Target: ECF RNA polymerase sigma-E factor from Fundidesulfovibrio.

Target sequence: MGKALMGDAQAVRRVLDGDTEAFEVLVRTHQEHLFRLLSRHLPRSEVAEAAQEALLDAYQNLAKLREPDRFRSWLSAIAMRRAADFWREHARRSEKGVDFSDPEQSTWIEELMAEDSAQRFEELAGRREAVKLVETLLDGLGPEDRIAVELFYAEEYGVGEIAEMLGWGESKVKVRLHRARKKMARQCETLLGRGVRP

Starting minibinder sequence: SEKTERLPRDLRRLMAILQRAREAKSPEEQARILEEFRRALIEVGVSEQKADFLAVIASQIVDDQSVLEHFQGILGAIVDEVQ

All structures and binding changes here come from a model's predictions for each variant, not from measurements.

## Trial 1: R12M+G76Y+A77L

The starting design is the first reference. Its R12 forms a salt bridge with target E156, while on helix 4, G76 grazes target Y153 and A77 rests against target Y153, R181 and M184. Modeled together, the substitutions appear to impair binding severely. No reliable pose emerges, so contacts cannot show which is responsible.

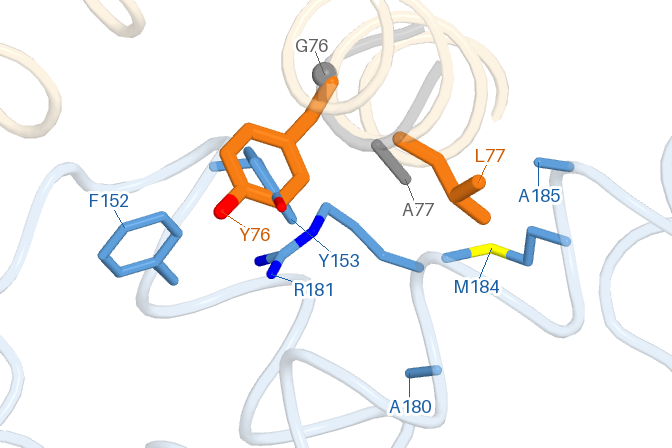
G76Y and A77L overlaid on the reference pose near target Y153, R181 and M184, with old side chains gray, new ones orange and target residues blue. Only one of the repeated predictions is pictured each time, with dashes for its possible hydrogen bonds; the text counts only contacts that most of the models share.

## Trial 2: Q65L+D80Y+E81Q

Binder Q65 brushes target R36, D80 hydrogen-bonds to target Y153 and pairs with R181, and E81 pairs with target R181 and K182. The variant is predicted to lose much of its affinity. It cannot be placed with confidence, though removing two acids that face a basic patch is a plausible cause.

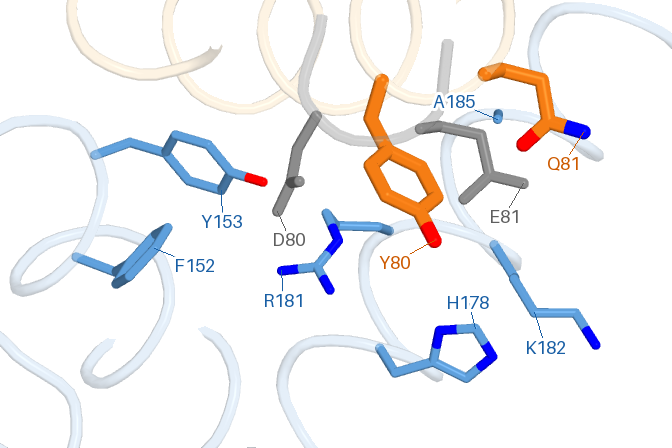
D80Y and E81Q beside target Y153, R181 and K182.

## Trial 3: P8Y+H70M

P8, on binder helix 1, only skims target E156, and H70, on helix 4, lies against target R40 and L138. Predicted affinity after the pair: greatly improved, making this the reference. Y8 contacts target F152 and E156 and hydrogen-bonds to the F152 backbone, while M70 keeps the histidine's partners. The added contacts suggest that the ring anchors helix 1, but neither substitution is tested alone.

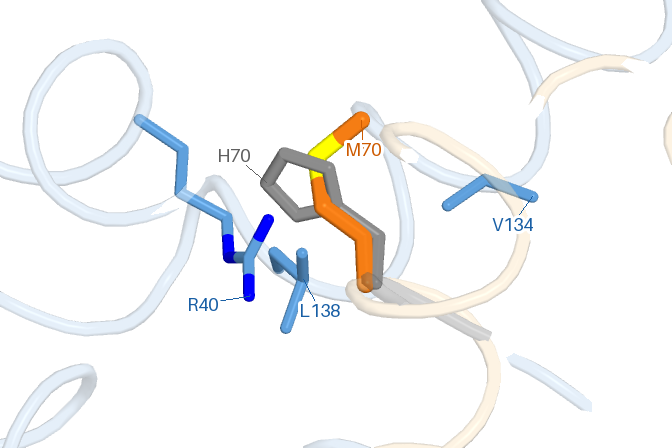
H70M among target R40, V134 and L138.

## Trial 4: A77F

Binder A77 presents a methyl group to target Y153, R181 and M184. Phenylalanine is modeled in its place and appears to impair binding. The ring additionally reaches target L141, V149 and A180, and binder F53 and Q60 gain contacts, but binder K50, M70 and E81 lose some. A rigid aromatic group may fit this pocket only by shifting the binder.

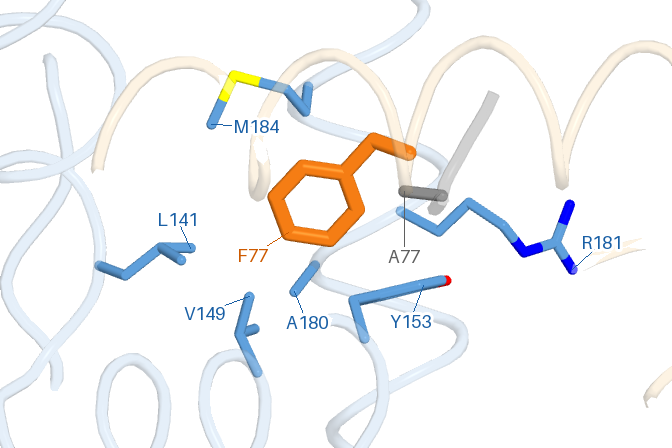
A77F amid target L141, V149, Y153 and M184.

## Trial 5: R12Y+S66Y+D80M

Binder R12 pairs with target E156, S66 touches target R36, and D80 makes polar bonds to target Y153 and R181. This variant is expected to suffer a large drop in affinity. Y66 spreads across target H33, R36 and R40, but Y12 finds no stable partner and M80 retains only packing. Losing two salt bridges and a hydrogen bond probably outweighs the added surface.

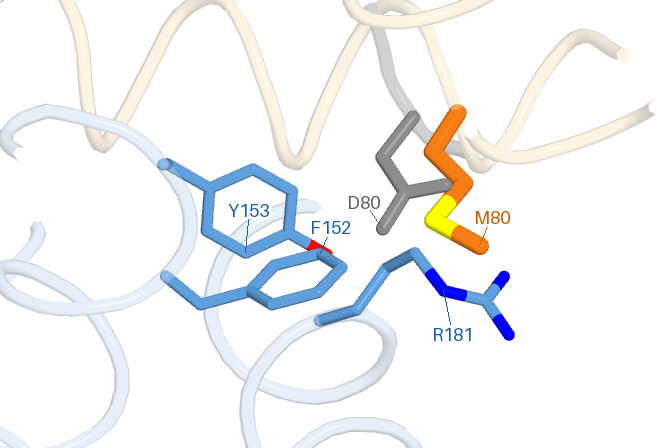
D80M next to target F152, Y153 and R181.

## Trial 6: K50Y+E69W+A77S

K50, on binder helix 3, lies along target C188 and L192 and pairs with E189. Binder E69 forms salt bridges with target R36, R40 and R72, and A77 meets target Y153, R181 and M184. Computed affinity after these substitutions: reduced.

Y50 keeps the same neighbors, W69 turns toward target L37, E150, A154 and E155, and S77 touches only target R181. The cost could come from abandoning the arginine cluster or from putting a hydroxyl in a largely nonpolar pocket.

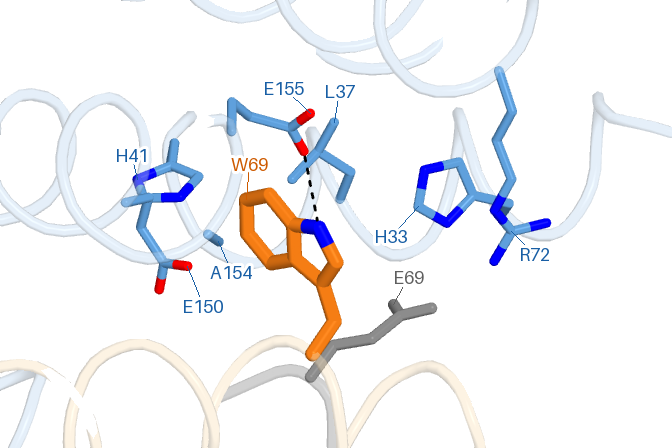
E69W with target L37, E150, A154 and E155.

## Trial 7: I61G+A77S+I78L

Binder I61 contacts target A130, A77 faces target Y153, R181 and M184, and I78 touches target C188. In the model, this combination appears to weaken binding sharply. There is no dependable pose to interpret. On general grounds, glycine could destabilize helix 3, and both glycine and serine offer less nonpolar surface.

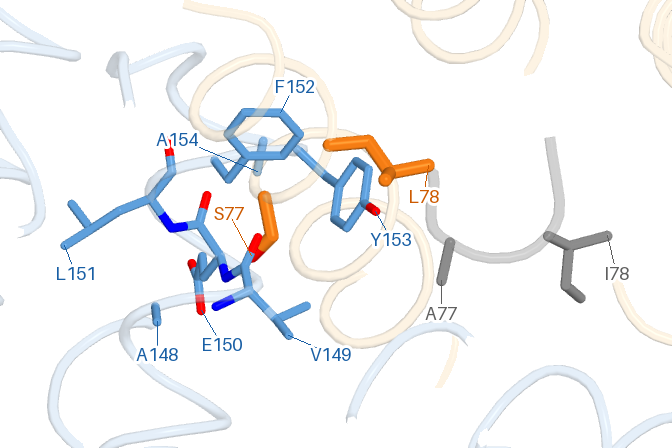
A77S and I78L overlaid on the reference pose, with target residues A148 through A154.

## Trial 8: K50T+F53L

Binder K50 and F53 both lean on target C188 and L192, with K50 also pairing with target E189 and F53 reaching target L191. The variant is predicted to keep roughly the reference's affinity and is not carried forward. T50 makes only glancing contact, while L53 still covers target L191 and L192. Neither the salt bridge nor the aromatic ring seems essential here.

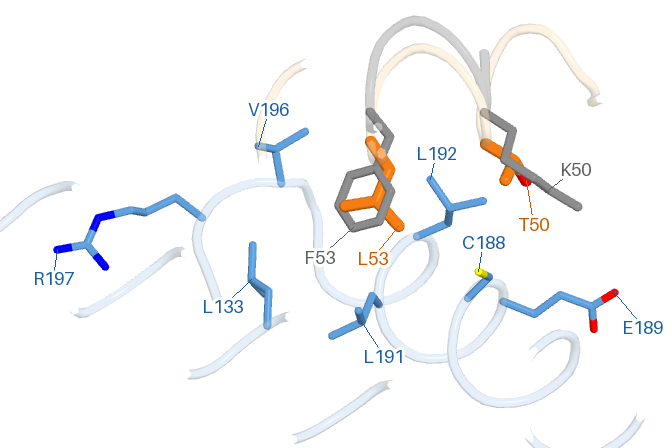
K50T and F53L near target C188, E189, L191 and L192.

## Trial 9: D80V

Near the end of helix 4, binder D80 hydrogen-bonds to target Y153 and forms a salt bridge with target R181. Predicted affinity after D80V: greatly reduced. V80 merely touches R181, and binder Y8 no longer packs against target F152. This lone substitution points to the importance of the carboxylate, which can both accept a hydrogen bond and balance the arginine's charge. Valine does neither.

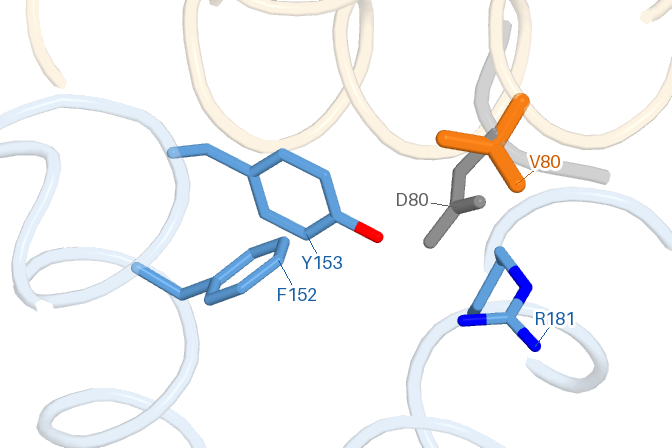
D80V facing target F152, Y153 and R181.

## Trial 10: K50L

Binder K50 runs past target C188 and L192 and pairs with target E189. Leucine is modeled here and appears to enhance binding, so K50L joins P8Y+H70M in the reference. L50 rests on target L192, and further along helix 3, binder Q60 gains a hydrogen bond to the backbone of target R127. A helix-favoring, nonpolar residue probably suits this patch better than a charge, though a small repositioning may also contribute.

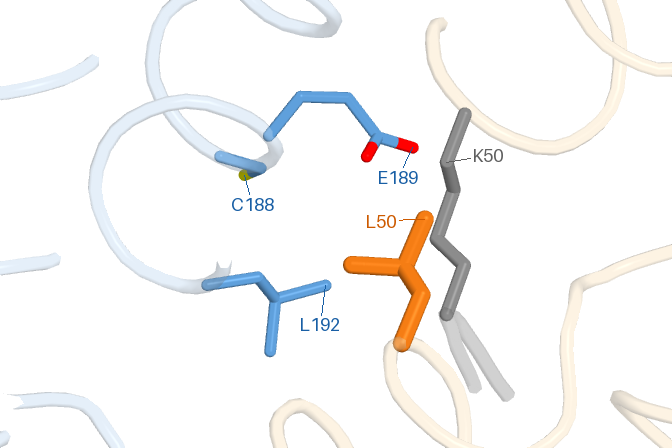
K50L alongside target C188, E189 and L192.

## Trial 11: Q49D+A77I

In this reference, binder Q49 scarcely reaches target L192, and A77 touches target Y153 and R181. The variant is expected to have about the same affinity, and the reference stands. D49 forms a salt bridge with target R194, and I77 adds target V149, A180 and M184. The pocket seems able to hold a larger aliphatic group, but the contacts do not explain why no gain follows.

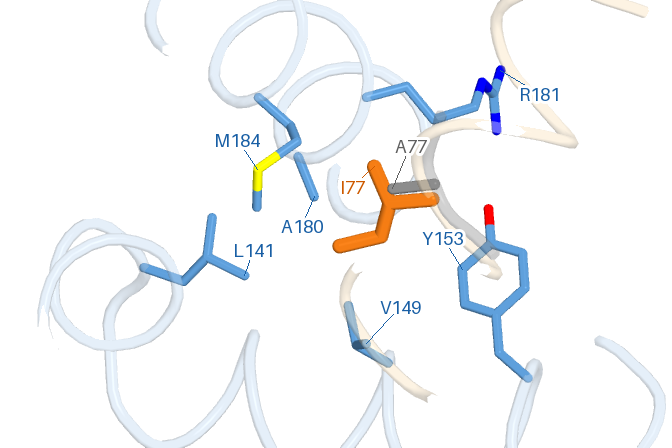
A77I surrounded by target V149, Y153, A180, R181 and M184.

## Trial 12: Q49D+G73L+A77M

Binder Q49 grazes target L192, G73 sits loosely over target V149, Y153 and M184, and A77 contacts target Y153 and R181. Computed affinity after the three substitutions: improved, and all three enter the reference.

D49 touches target L192, L73 settles against target L138, V149 and E150, and M77 extends among target L141, V149, Y153, A180, R181 and M184. Binder I74 and I78 also pick up target M184. Leucine and flexible methionine likely fill nonpolar space left open under helix 4, although their separate contributions are unknown.

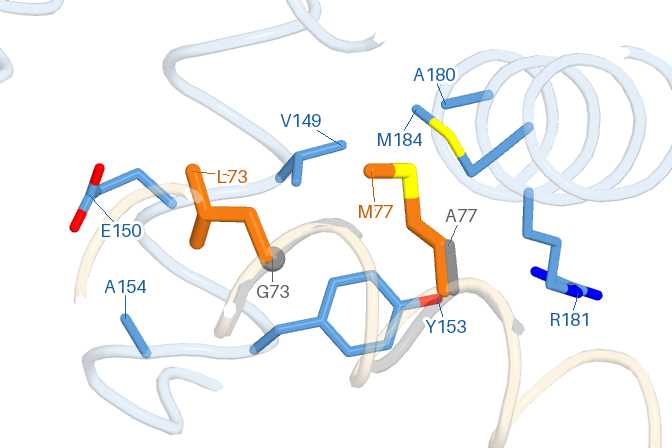
G73L and A77M against target V149, E150, Y153, R181 and M184.

## Trial 13: Q60Y

Binder Q60 contacts target A125, G126 and A130 and hydrogen-bonds to the backbone of target R127. The modeled tyrosine appears to leave binding essentially unaffected and is not kept. Y60 lies on target G126, R127 and A130 without that bond. Either ring packing compensates or the bond contributes little.

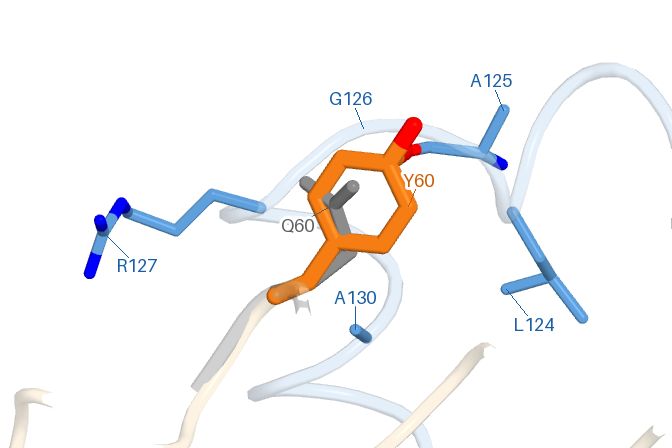
Q60Y by target A125, G126, R127 and A130.

## Trial 14: M70Q+M77I

Binder M70 touches target R40, E135 and L138, while M77 fills the target pocket around V149, Y153 and M184. The variant is predicted to roughly match the reference in affinity, so both methionines stay. Q70 retains only target L138, and I77 gives up target L141 and A180 but holds the rest. Reaching those two residues may be unnecessary with binder L73 in place.

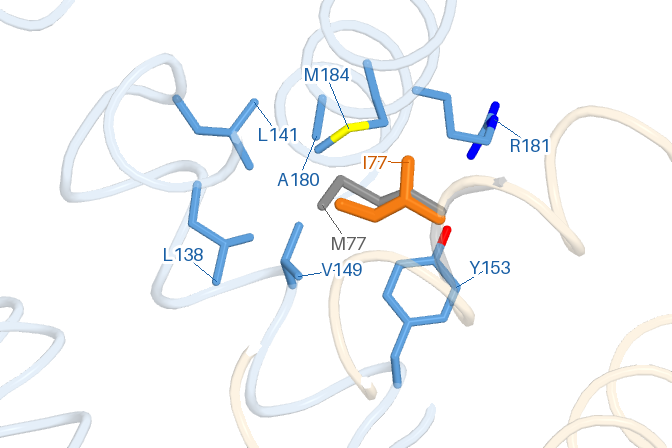
M77I among target L141, V149, Y153, A180 and M184.

## Trial 15: M70E

Binder M70 lies between target R40, E135 and L138, a mix of charged and nonpolar neighbors. Predicted affinity after M70E: about unchanged, with the reference retained. E70 still touches target L138 but brings its negative charge near target E135. The site may be exposed enough for water to screen the repulsion.

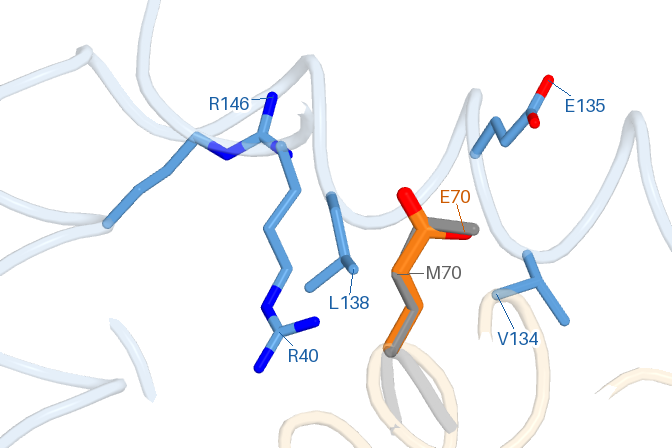
M70E near target R40, E135 and L138.

## Trial 16: M70G

This substitution removes the binder side chain that contacts target R40, E135 and L138. As modeled, it appears to have little effect on binding, and the reference keeps M70. G70 is only in faint contact with target R40, V134 and L138. The side chain seems dispensable in this background, which suggests, without proving, that P8Y drives the predicted gain in trial 3.

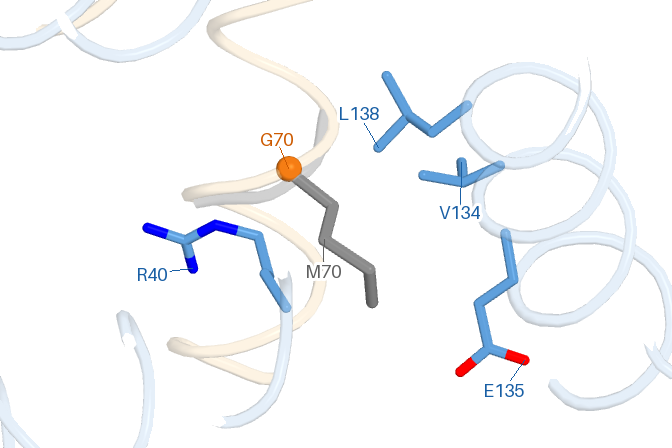
M70G with target R40, V134, E135 and L138.

## Trial 17: Y8F+R39E

Binder Y8 rests on target F152 and E156 and hydrogen-bonds to the F152 backbone, while R39, on binder helix 2, has no lasting target contact. The variant is expected to hold about the same affinity and is not adopted. F8 keeps the packing without the hydrogen bond, and E39 stays off the interface. The ring therefore seems to matter more than its hydroxyl.

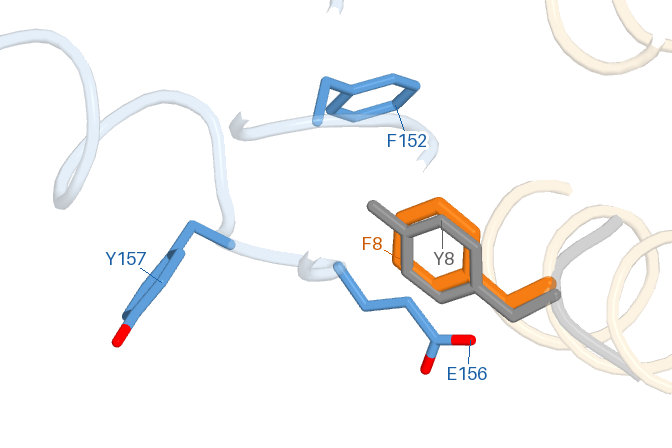
Y8F beside target F152, E156 and Y157.

## Best design

The trial 12 variant ranks best overall. It carries P8Y+Q49D+K50L+H70M+G73L+A77M and is predicted to bind far better than the start, with a confidently modeled interface.

Final sequence: SEKTERLYRDLRRLMAILQRAREAKSPEEQARILEEFRRALIEVGVSEDLADFLAVIASQIVDDQSVLEMFQLILGMIVDEVQ

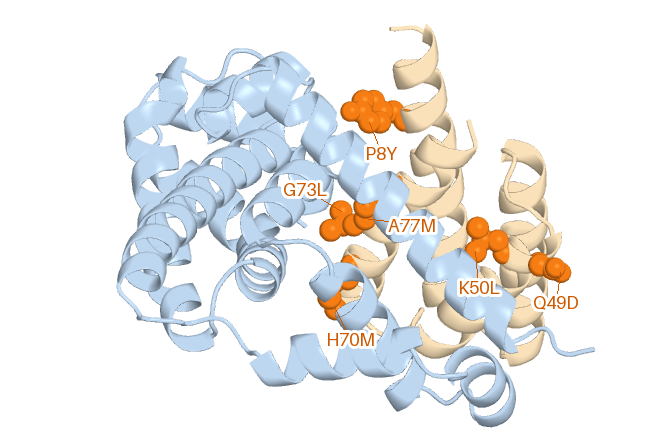
The whole final complex, with the target pale blue, the binder pale orange and side chains that differ from the start as orange spheres.

## What the predictions favor

Binder helix 4 carries most of the interface. The clearest preference is for aspartate at 80, facing target Y153 and R181: every variant replacing it is predicted to bind far worse. The predictions also favor aliphatic bulk at 73 and 77 together, with leucine at 73 and methionine or isoleucine at 77 covering the target surface around L138, V149 and M184. Binder R12, E69 and E81 meet opposite charges and look worth keeping, though each is changed only in combination.

On the flanking helices, the predictions favor an aromatic ring at binder position 8, against target F152 and E156, and leucine at 50, against target L192. Binder position 60 accepts tyrosine, and 70 tolerates glutamine, glutamate and even glycine.

The changes to avoid are nonpolar replacements for D80, phenylalanine at 77, and trading several salt bridges for bulky side chains at once. Extra contacts alone do not ensure better predicted binding; shape and charge must also suit the site.